# A nanobody against a mycobacterial nuclear transport factor 2 family protein

The target is a nuclear transport factor 2 family protein from Mycobacterium, possibly a single domain of it: MYSRDELVAAHDHFMEVSQAAQHGGDWDDYCDLFTEDAVYVEHFLGVSHGREEIKKWFIPAMSAWPQMRYPLRWRTFDEQGGLVVFGVGNDMPDVDGNGPYSVESWTLLEYAGDNQWSREEDIYNPDTMLKMLGRWCEAAGIEFPVPPEPQT

The starting binder is a 126-residue nanobody (VHH): QVQLVESGGGSVQAGGSLRLSCAASGNTSNTLFFGWFRQAPGKEREGVAALLVVIDYPYYADSVKGRFTVSLDNAKNTVYLQMNSLKPEDTALYYCAAQEPGIGMDTDSPKAYGYWGQGTQVTVSA

Backbone model:
Amino acid sequence: MYSRDELVAAHDHFMEVSQAAQHGGDWDDYCDLFTEDAVYVEHFLGVSHGREEIKKWFIPAMSAWPQMRYPLRWRTFDEQGGLVVFGVGNDMPDVDGNGPYSVESWTLLEYAGDNQWSREEDIYNPDTMLKMLGRWCEAAGIEFPVPPEPQT
Amino acid sequence: QVQLVESGGGSVQAGGSLRLSCAASGNTSNTLFFGWFRQAPGKEREGVAALLVVIDYPYYADSVKGRFTVSLDNAKNTVYLQMNSLKPEDTALYYCAAQEPGIGMDTDSPKAYGYWGQGTQVTVSA
Repeated sequence: MYSRDELVAAHDHFMEVSQAAQHGGDWDDYCDLFTEDAVYVEHFLGVSHGREEIKKWFIPAMSAWPQMRYPLRWRTFDEQGGLVVFGVGNDMPDVDGNGPYSVESWTLLEYAGDNQWSREEDIYNPDTMLKMLGRWCEAAGIEFPVPPEPQT
Repeated sequence: QVQLVESGGGSVQAGGSLRLSCAASGNTSNTLFFGWFRQAPGKEREGVAALLVVIDYPYYADSVKGRFTVSLDNAKNTVYLQMNSLKPEDTALYYCAAQEPGIGMDTDSPKAYGYWGQGTQVTVSA
């Protein structure tokens, strides 16, 4: 169990690191916010066990879409469980004026103290996401990226 | 839950064309990719082409780009591989495969595909 103030501050830090990674293209600091034994549940891409396994999948996945931004839309906290649940946009730039190019996803984070997280679970509709990204690539004149391969 | 049946294989001279068909049946609503693979005698099975179903987007191995075309007829639930300018090194057993989400988005690894046809032989003579 954690105080509301601690959870808010930790999530603010999580979002600051995320924003820096979005603009800098380097997701290592973001992945280091997970504990060594953290679990990442991405129902479309699979389940990763441990920070090192998370890095193998997450970094290539995020690097495939360097133009995407993830603005915070809403959040809620469970002090008893140490949980943060929040919605973010998955926003591509409106390159042709026919936007918006956006799909909202929901994320659950489980806090482990010391600005670290032991679990993330992402919820979104993958078909809606892929259709939005396909529309964006066509509008931008970009080939749809080769999906990242899992590192074994 | 997904059944795949290939057809259209055969023998052809170098420079010729063939069109492979893959009839898909069962519950295909969760299919992420349809893929074409090939395996020559004594070689590892390799990816040839894949189609990202939701947006109808094709991927190709470098060795077949410009010569092969993958497509999907949604009404017939049938995936095609049009093979033009065939070479003797295209000789192989060709497989249709289907990938569902949950183990990554990987177009050319056989391990990413959970459903397979039995294959159709393509033989290209010099």

Residues are numbered sequentially along each chain, not by an antibody numbering scheme. The site on the target has three parts: a loop and adjoining strand from H43 to G46, a helix bearing D127, L130 and K131, and a proline-rich tail from E143 to P150. The nanobody's CDR1 meets target F44, CDR2 lies against the helix and the start of the tail, and CDR3 reaches from F44 to the tail's far end.

All structures and binding effects described here are computed estimates, which only experiments could confirm.

## The target's tail and F44 loop

In the first trial, the CDR2 swap Y59D is predicted to diminish binding greatly. The binder's tyrosine rests on target V146, and with aspartate the complex can no longer be modelled with confidence. A short, charged side chain is probably a poor partner for this nonpolar stretch of the tail. The starting design remains the best design so far.

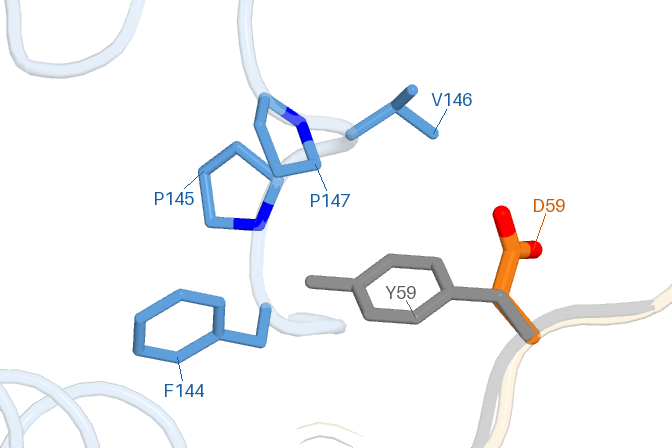
Y59D, laid onto the earlier design's pose beside target F144, P145, V146 and P147, with the old side chain gray, the new one orange and target residues blue. Throughout, dashed lines are the polar contacts of just the one model drawn; only those that persist from model to model count as bonds in the text.

With M105F in CDR3, predicted affinity is lower. The binder's methionine touches target F44, L45 and P147, bridging the loop and the tail. Phenylalanine is also hydrophobic but yields no reliable pose, perhaps because a rigid ring cannot bend between these residues as methionine can. M105 stays.

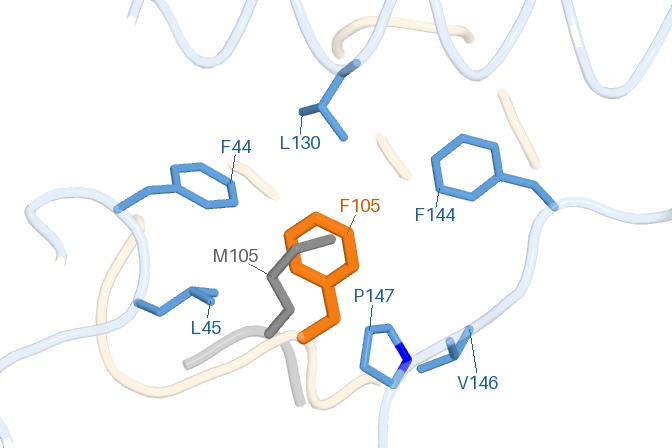
M105F among target F44, L45, L130, F144, V146 and P147.

Predicted affinity decreases sharply with L32P in CDR1. Leucine lies against the ring of target F44, whereas the proline variant has no dependable placement. Proline restricts the backbone and lacks an amide hydrogen, so it may distort CDR1. The swap is dropped.

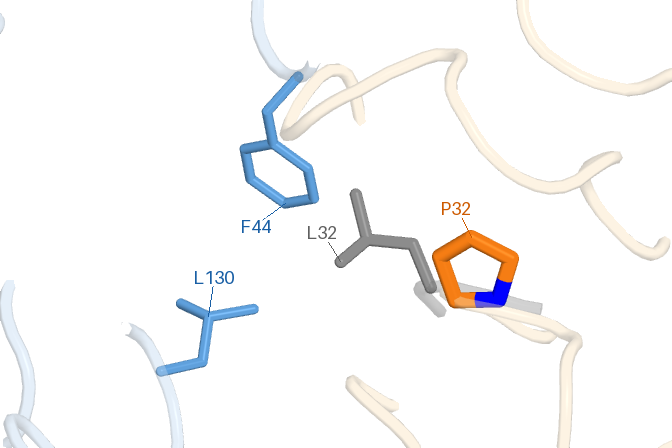
L32P near target F44 and L130.

The CDR2 swap Y57I lowers predicted affinity. Tyrosine lies along target E143 and F144 and forms a hydrogen bond to the F144 backbone. The variant's pose is uncertain, but isoleucine offers neither a flat ring nor a polar group, and either loss could matter against an exposed stretch of main chain. Y57 is retained.

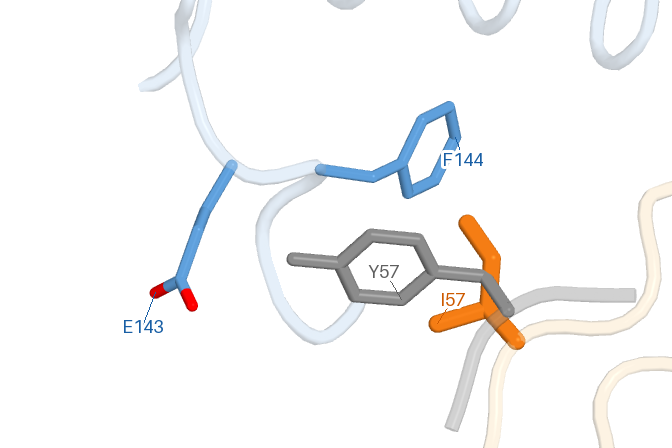
Y57I beside target E143 and F144.

## CDR3 and CDR2 at the target surface

I103G, in CDR3, is predicted to diminish binding. The binder's isoleucine only grazes target F44 and L45, so direct contacts do little to explain the result or the variant's uncertain pose. Glycine here would make three in a row, possibly leaving the loop too flexible. Isoleucine stays.

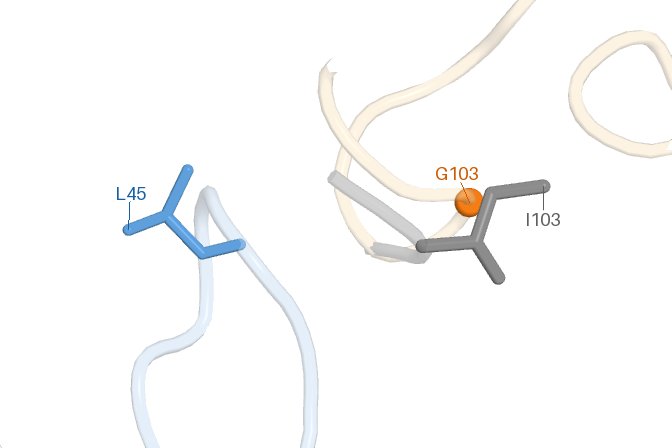
I103G next to target L45.

For Y59W, predicted affinity is much lower. Tryptophan keeps the aromatic character of the tyrosine that covers target V146, yet no trustworthy pose emerges. Since both a small acid and a larger ring fare badly, the position seems to depend on tyrosine's particular size and shape, and perhaps its hydroxyl. Y59 is kept.

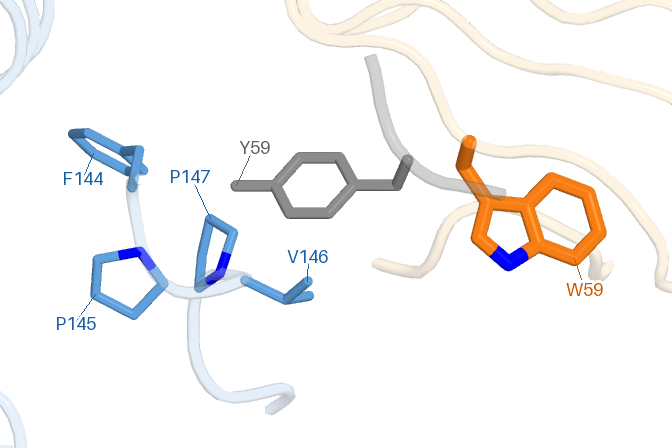
Y59W beside target F144, P145, V146 and P147.

Predicted affinity decreases with G102Y in CDR3. The glycine's backbone forms a hydrogen bond with the backbone of target F44, which brings the two chains close together. The tyrosine variant cannot be placed confidently. A side chain may crowd that approach or disfavor the turn glycine allows, and the swap is discarded.

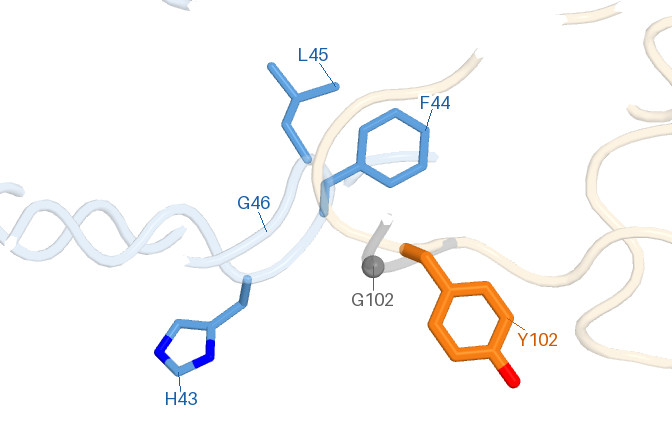
G102Y, laid onto the earlier design's pose beside target H43, F44, L45 and G46.

L52P, in CDR2, is predicted to diminish binding severely. The binder's leucine presses against target F144, and the proline variant has no reliable pose. Proline probably gives up that hydrophobic reach and may also strain the base of CDR2. The starting design is still the best design so far.

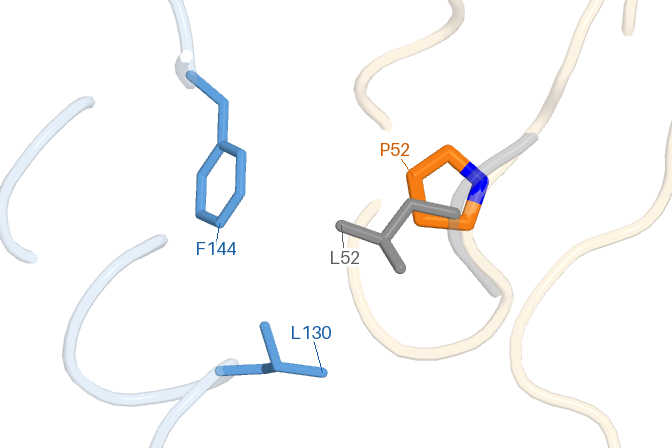
L52P, laid onto the earlier design's pose near target L130 and F144.

## The target's helix and its neighbors

With P101R in CDR3, predicted affinity is higher. Proline contacts target F44, and arginine preserves that contact while adding a salt bridge to D127 on the target's helix. Arginine appears to suit a spot where an aromatic ring neighbors an acid, since its long stem can lie on one while its charged tip reaches the other. This variant becomes the best design so far.

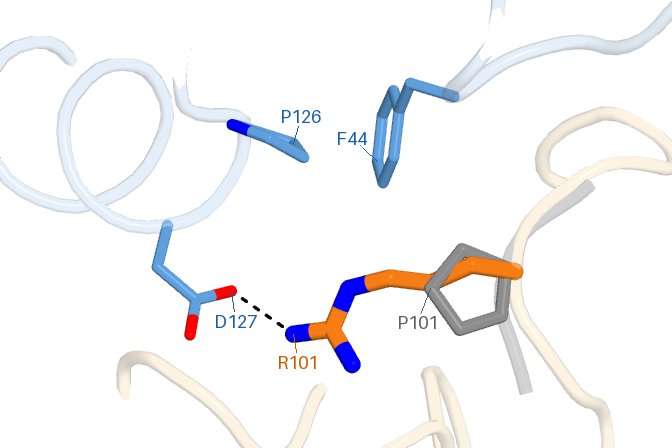
P101R with target F44, P126 and D127.

On that background, L32F decreases predicted affinity. Phenylalanine retains leucine's contact with target F44 and also reaches target L130, but the neighboring CDR3 rearranges. Binder G104 gains a backbone hydrogen bond to F44 while G102 loses its own, R101 comes off F44, and in CDR2, Y59 leaves target P147. The larger ring seems to win its extra contact at its neighbors' expense, and it is not adopted.

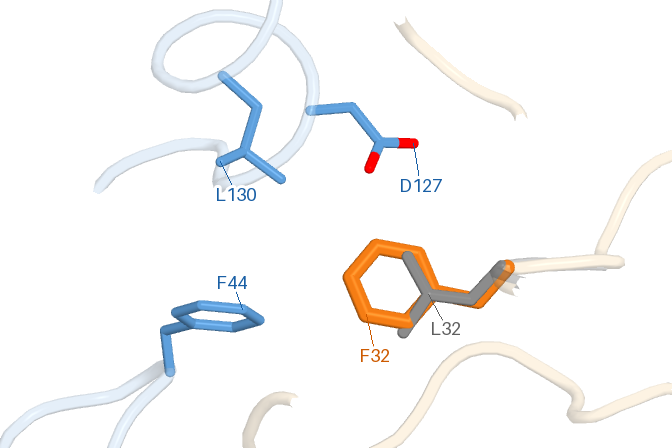
L32F near target F44, D127 and L130, with the old binder laid onto the new pose.

Predicted affinity is far lower with L52E. Glutamate replaces the leucine that meets target F144, and the modelled pose becomes unreliable. Burying a carboxylate against a phenyl ring would cost it its hydration with little in return. Leucine stays.

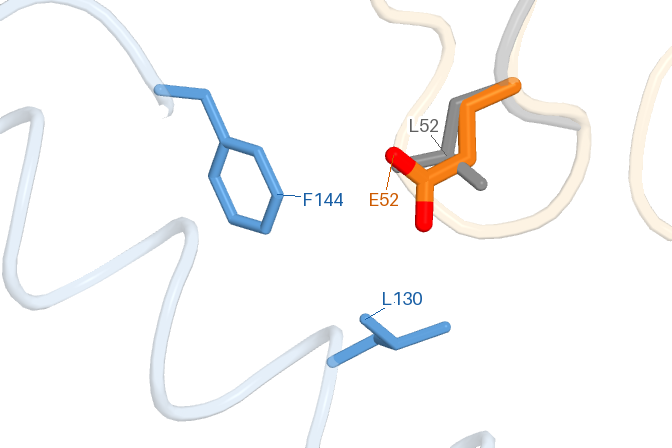
L52E, laid onto the earlier design's pose near target L130 and F144.

The CDR2 swap I55W is predicted to diminish binding substantially. Isoleucine sits between helix and tail, touching target L130, K131 and F144. Tryptophan gives no convincing pose, most likely because its double ring is too large for that space. I55 is retained.

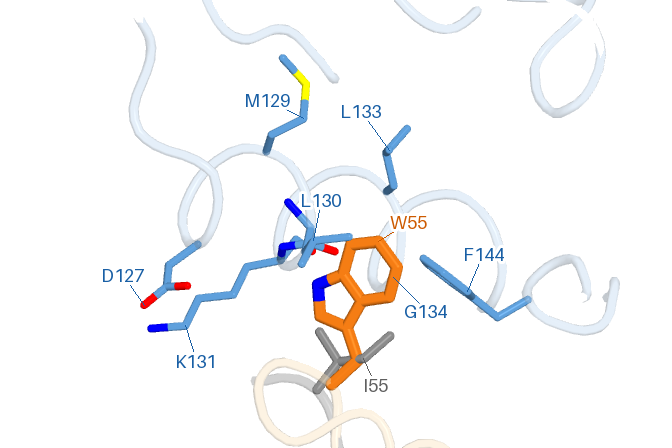
I55W, laid onto the earlier design's pose among target D127, M129, L130, K131, L133, G134 and F144.

G102H lowers predicted affinity. In the best design so far, the glycine forms backbone hydrogen bonds with target F44 and G46, and histidine keeps only the link to F44. Further away, binder Y59 loses a hydrogen bond to the backbone of target P145, and binder T107 comes off target P147. A side chain here may shift how the whole nanobody sits, so the design carries on with glycine.

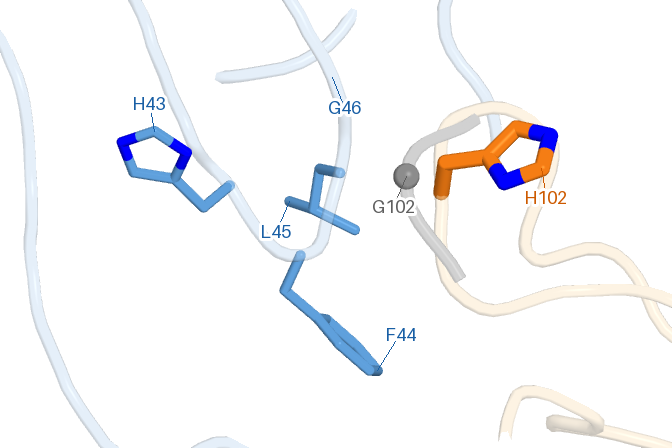
G102H beside target H43, F44, L45 and G46.

## The tail's far end and the aromatic center

The CDR3 swap D106Y is predicted to boost binding. Aspartate puts a negative charge near target E149, whereas tyrosine lies against E149 and P150. Relief of repulsion and new packing could both contribute, and this trial does not separate them.

Other contacts along the tail shift too. Binder Y59 moves its hydrogen bond from the backbone of target P145 to that of F144 and leaves P147, while binder T107 moves from P147 to V146. The best design so far now carries P101R+D106Y.

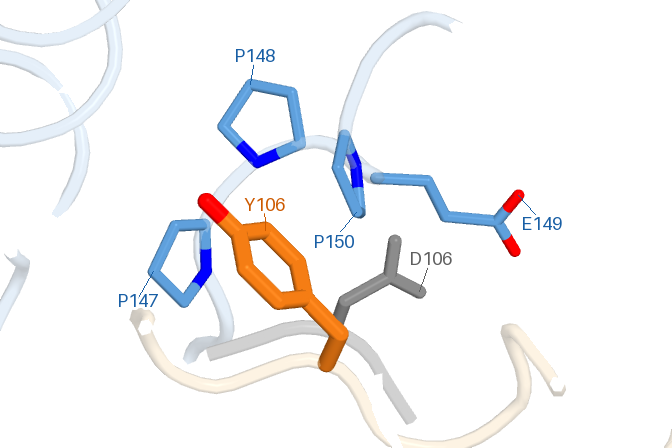
D106Y with target P147, P148, E149 and P150.

Predicted affinity increases with L32V. Valine touches target F44 just as leucine does, and the gains appear elsewhere: binder I55 now contacts target L130, and binder M105 contacts target L45. Taken with the phenylalanine and proline results, this suggests that a compact hydrophobic residue with an ordinary backbone lets the other loops settle closer. L32V joins the best design so far.

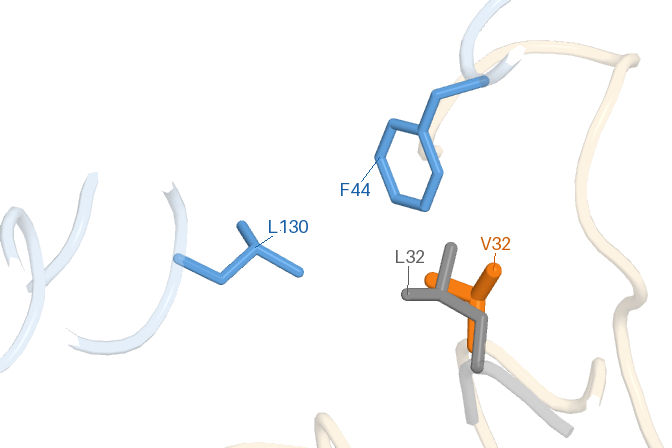
L32V near target F44 and L130.

With L52I, predicted affinity is much lower. Isoleucine still touches target F144, but binder I55 loses target L130 and binder M105 loses target L45. The two isomers differ only in where they branch, and branching next to the backbone may be enough to unsettle the surrounding packing. L52 is kept.

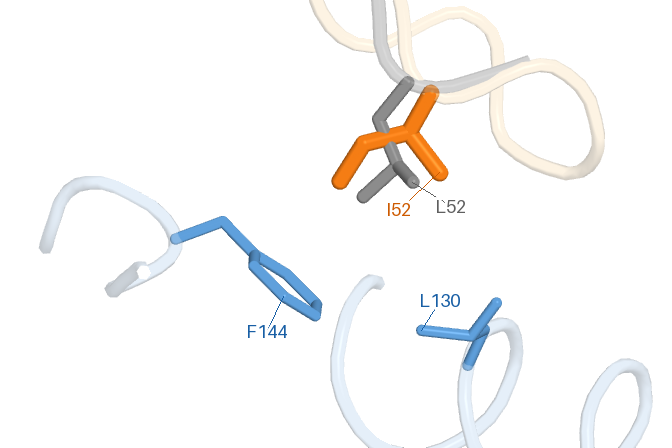
L52I near target L130 and F144.

G102H, now tried on the L32V+P101R+D106Y background, decreases predicted affinity. Histidine maintains glycine's backbone hydrogen bond with target F44 and adds a hydrogen bond to the backbone of target H43, but binder I55 loses contact with target L130. The new bond apparently does not repay the cost of fitting a side chain into this turn, and glycine remains.

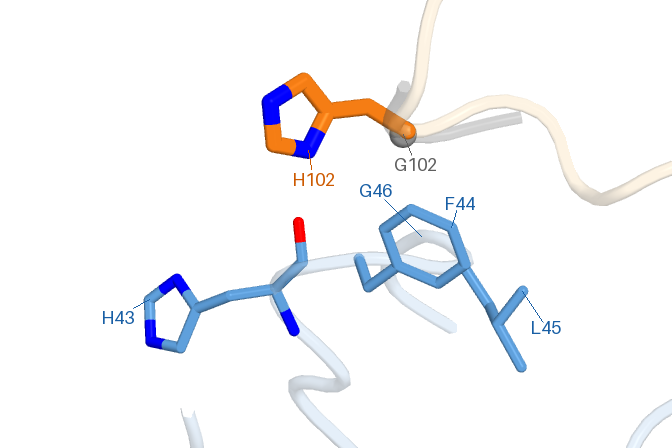
G102H on the newer background, beside target H43, F44, L45 and G46.

L52S is predicted to diminish binding greatly. Serine is small and polar, a poor substitute for leucine against target F144, and the variant's pose is uncertain. Alongside proline, glutamate and isoleucine, it suggests that the position needs both leucine's hydrophobicity and its shape. The swap is set aside.

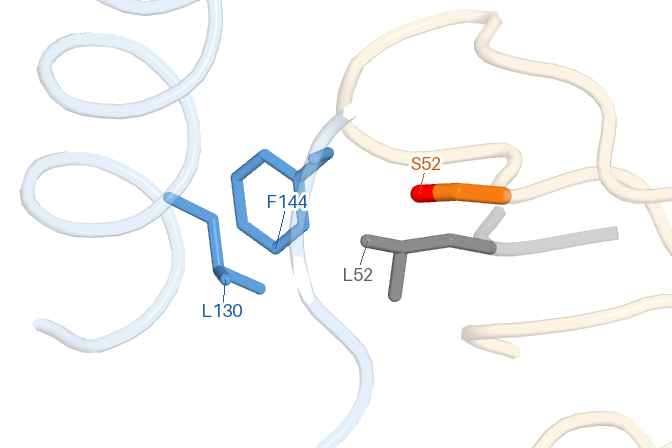
L52S near target L130 and F144.

## The whole interface

The best design overall carries L32V+P101R+D106Y. Its predicted affinity is much higher than that of the starting nanobody, and its interface is modelled with confidence.

Its sequence is: QVQLVESGGGSVQAGGSLRLSCAASGNTSNTVFFGWFRQAPGKEREGVAALLVVIDYPYYADSVKGRFTVSLDNAKNTVYLQMNSLKPEDTALYYCAAQERGIGMYTDSPKAYGYWGQGTQVTVSA

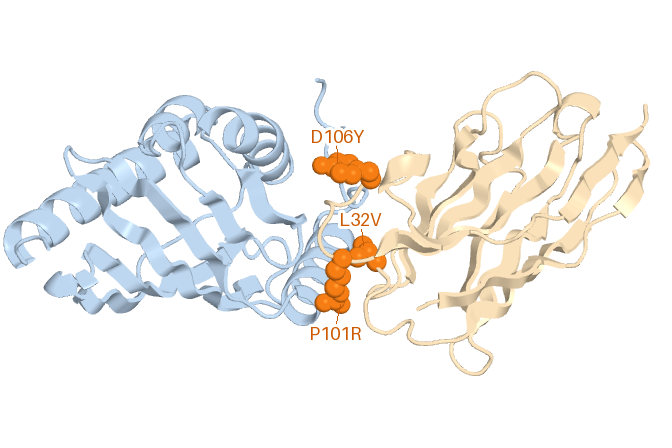
The whole final complex, with the target pale blue, the binder pale orange and the side chains that differ from the start as orange spheres.

The predictions favor closely fitted nonpolar side chains around the target's two phenylalanines. At target F44, that means a compact valine at binder position 32 and a flexible methionine at 105, which also reaches target L45 and L130. At target F144, it means leucine at 52 and isoleucine at 55, with tyrosines at 57 and 59 that both pack on the tail and form hydrogen bonds to its backbone. Binder V54 covers the adjacent helix, though it is never varied.

Around this center, the predictions favor glycine at 102 for backbone pairing with the target's F44 loop, and isoleucine over glycine at 103. Near the target's acids, they favor arginine at 101 to pair with D127, and tyrosine instead of aspartate at 106 to lie against E149 and P150.

They disfavor larger rings at binder positions 32, 55, 59, 102 and 105, proline at 32 or 52, acids at 52 or 59, and isoleucine in place of Y57. Position 52 appears especially exacting, as even leucine's isomer is predicted to diminish binding sharply. An added contact is favored only if the neighboring residues can still fit well around it.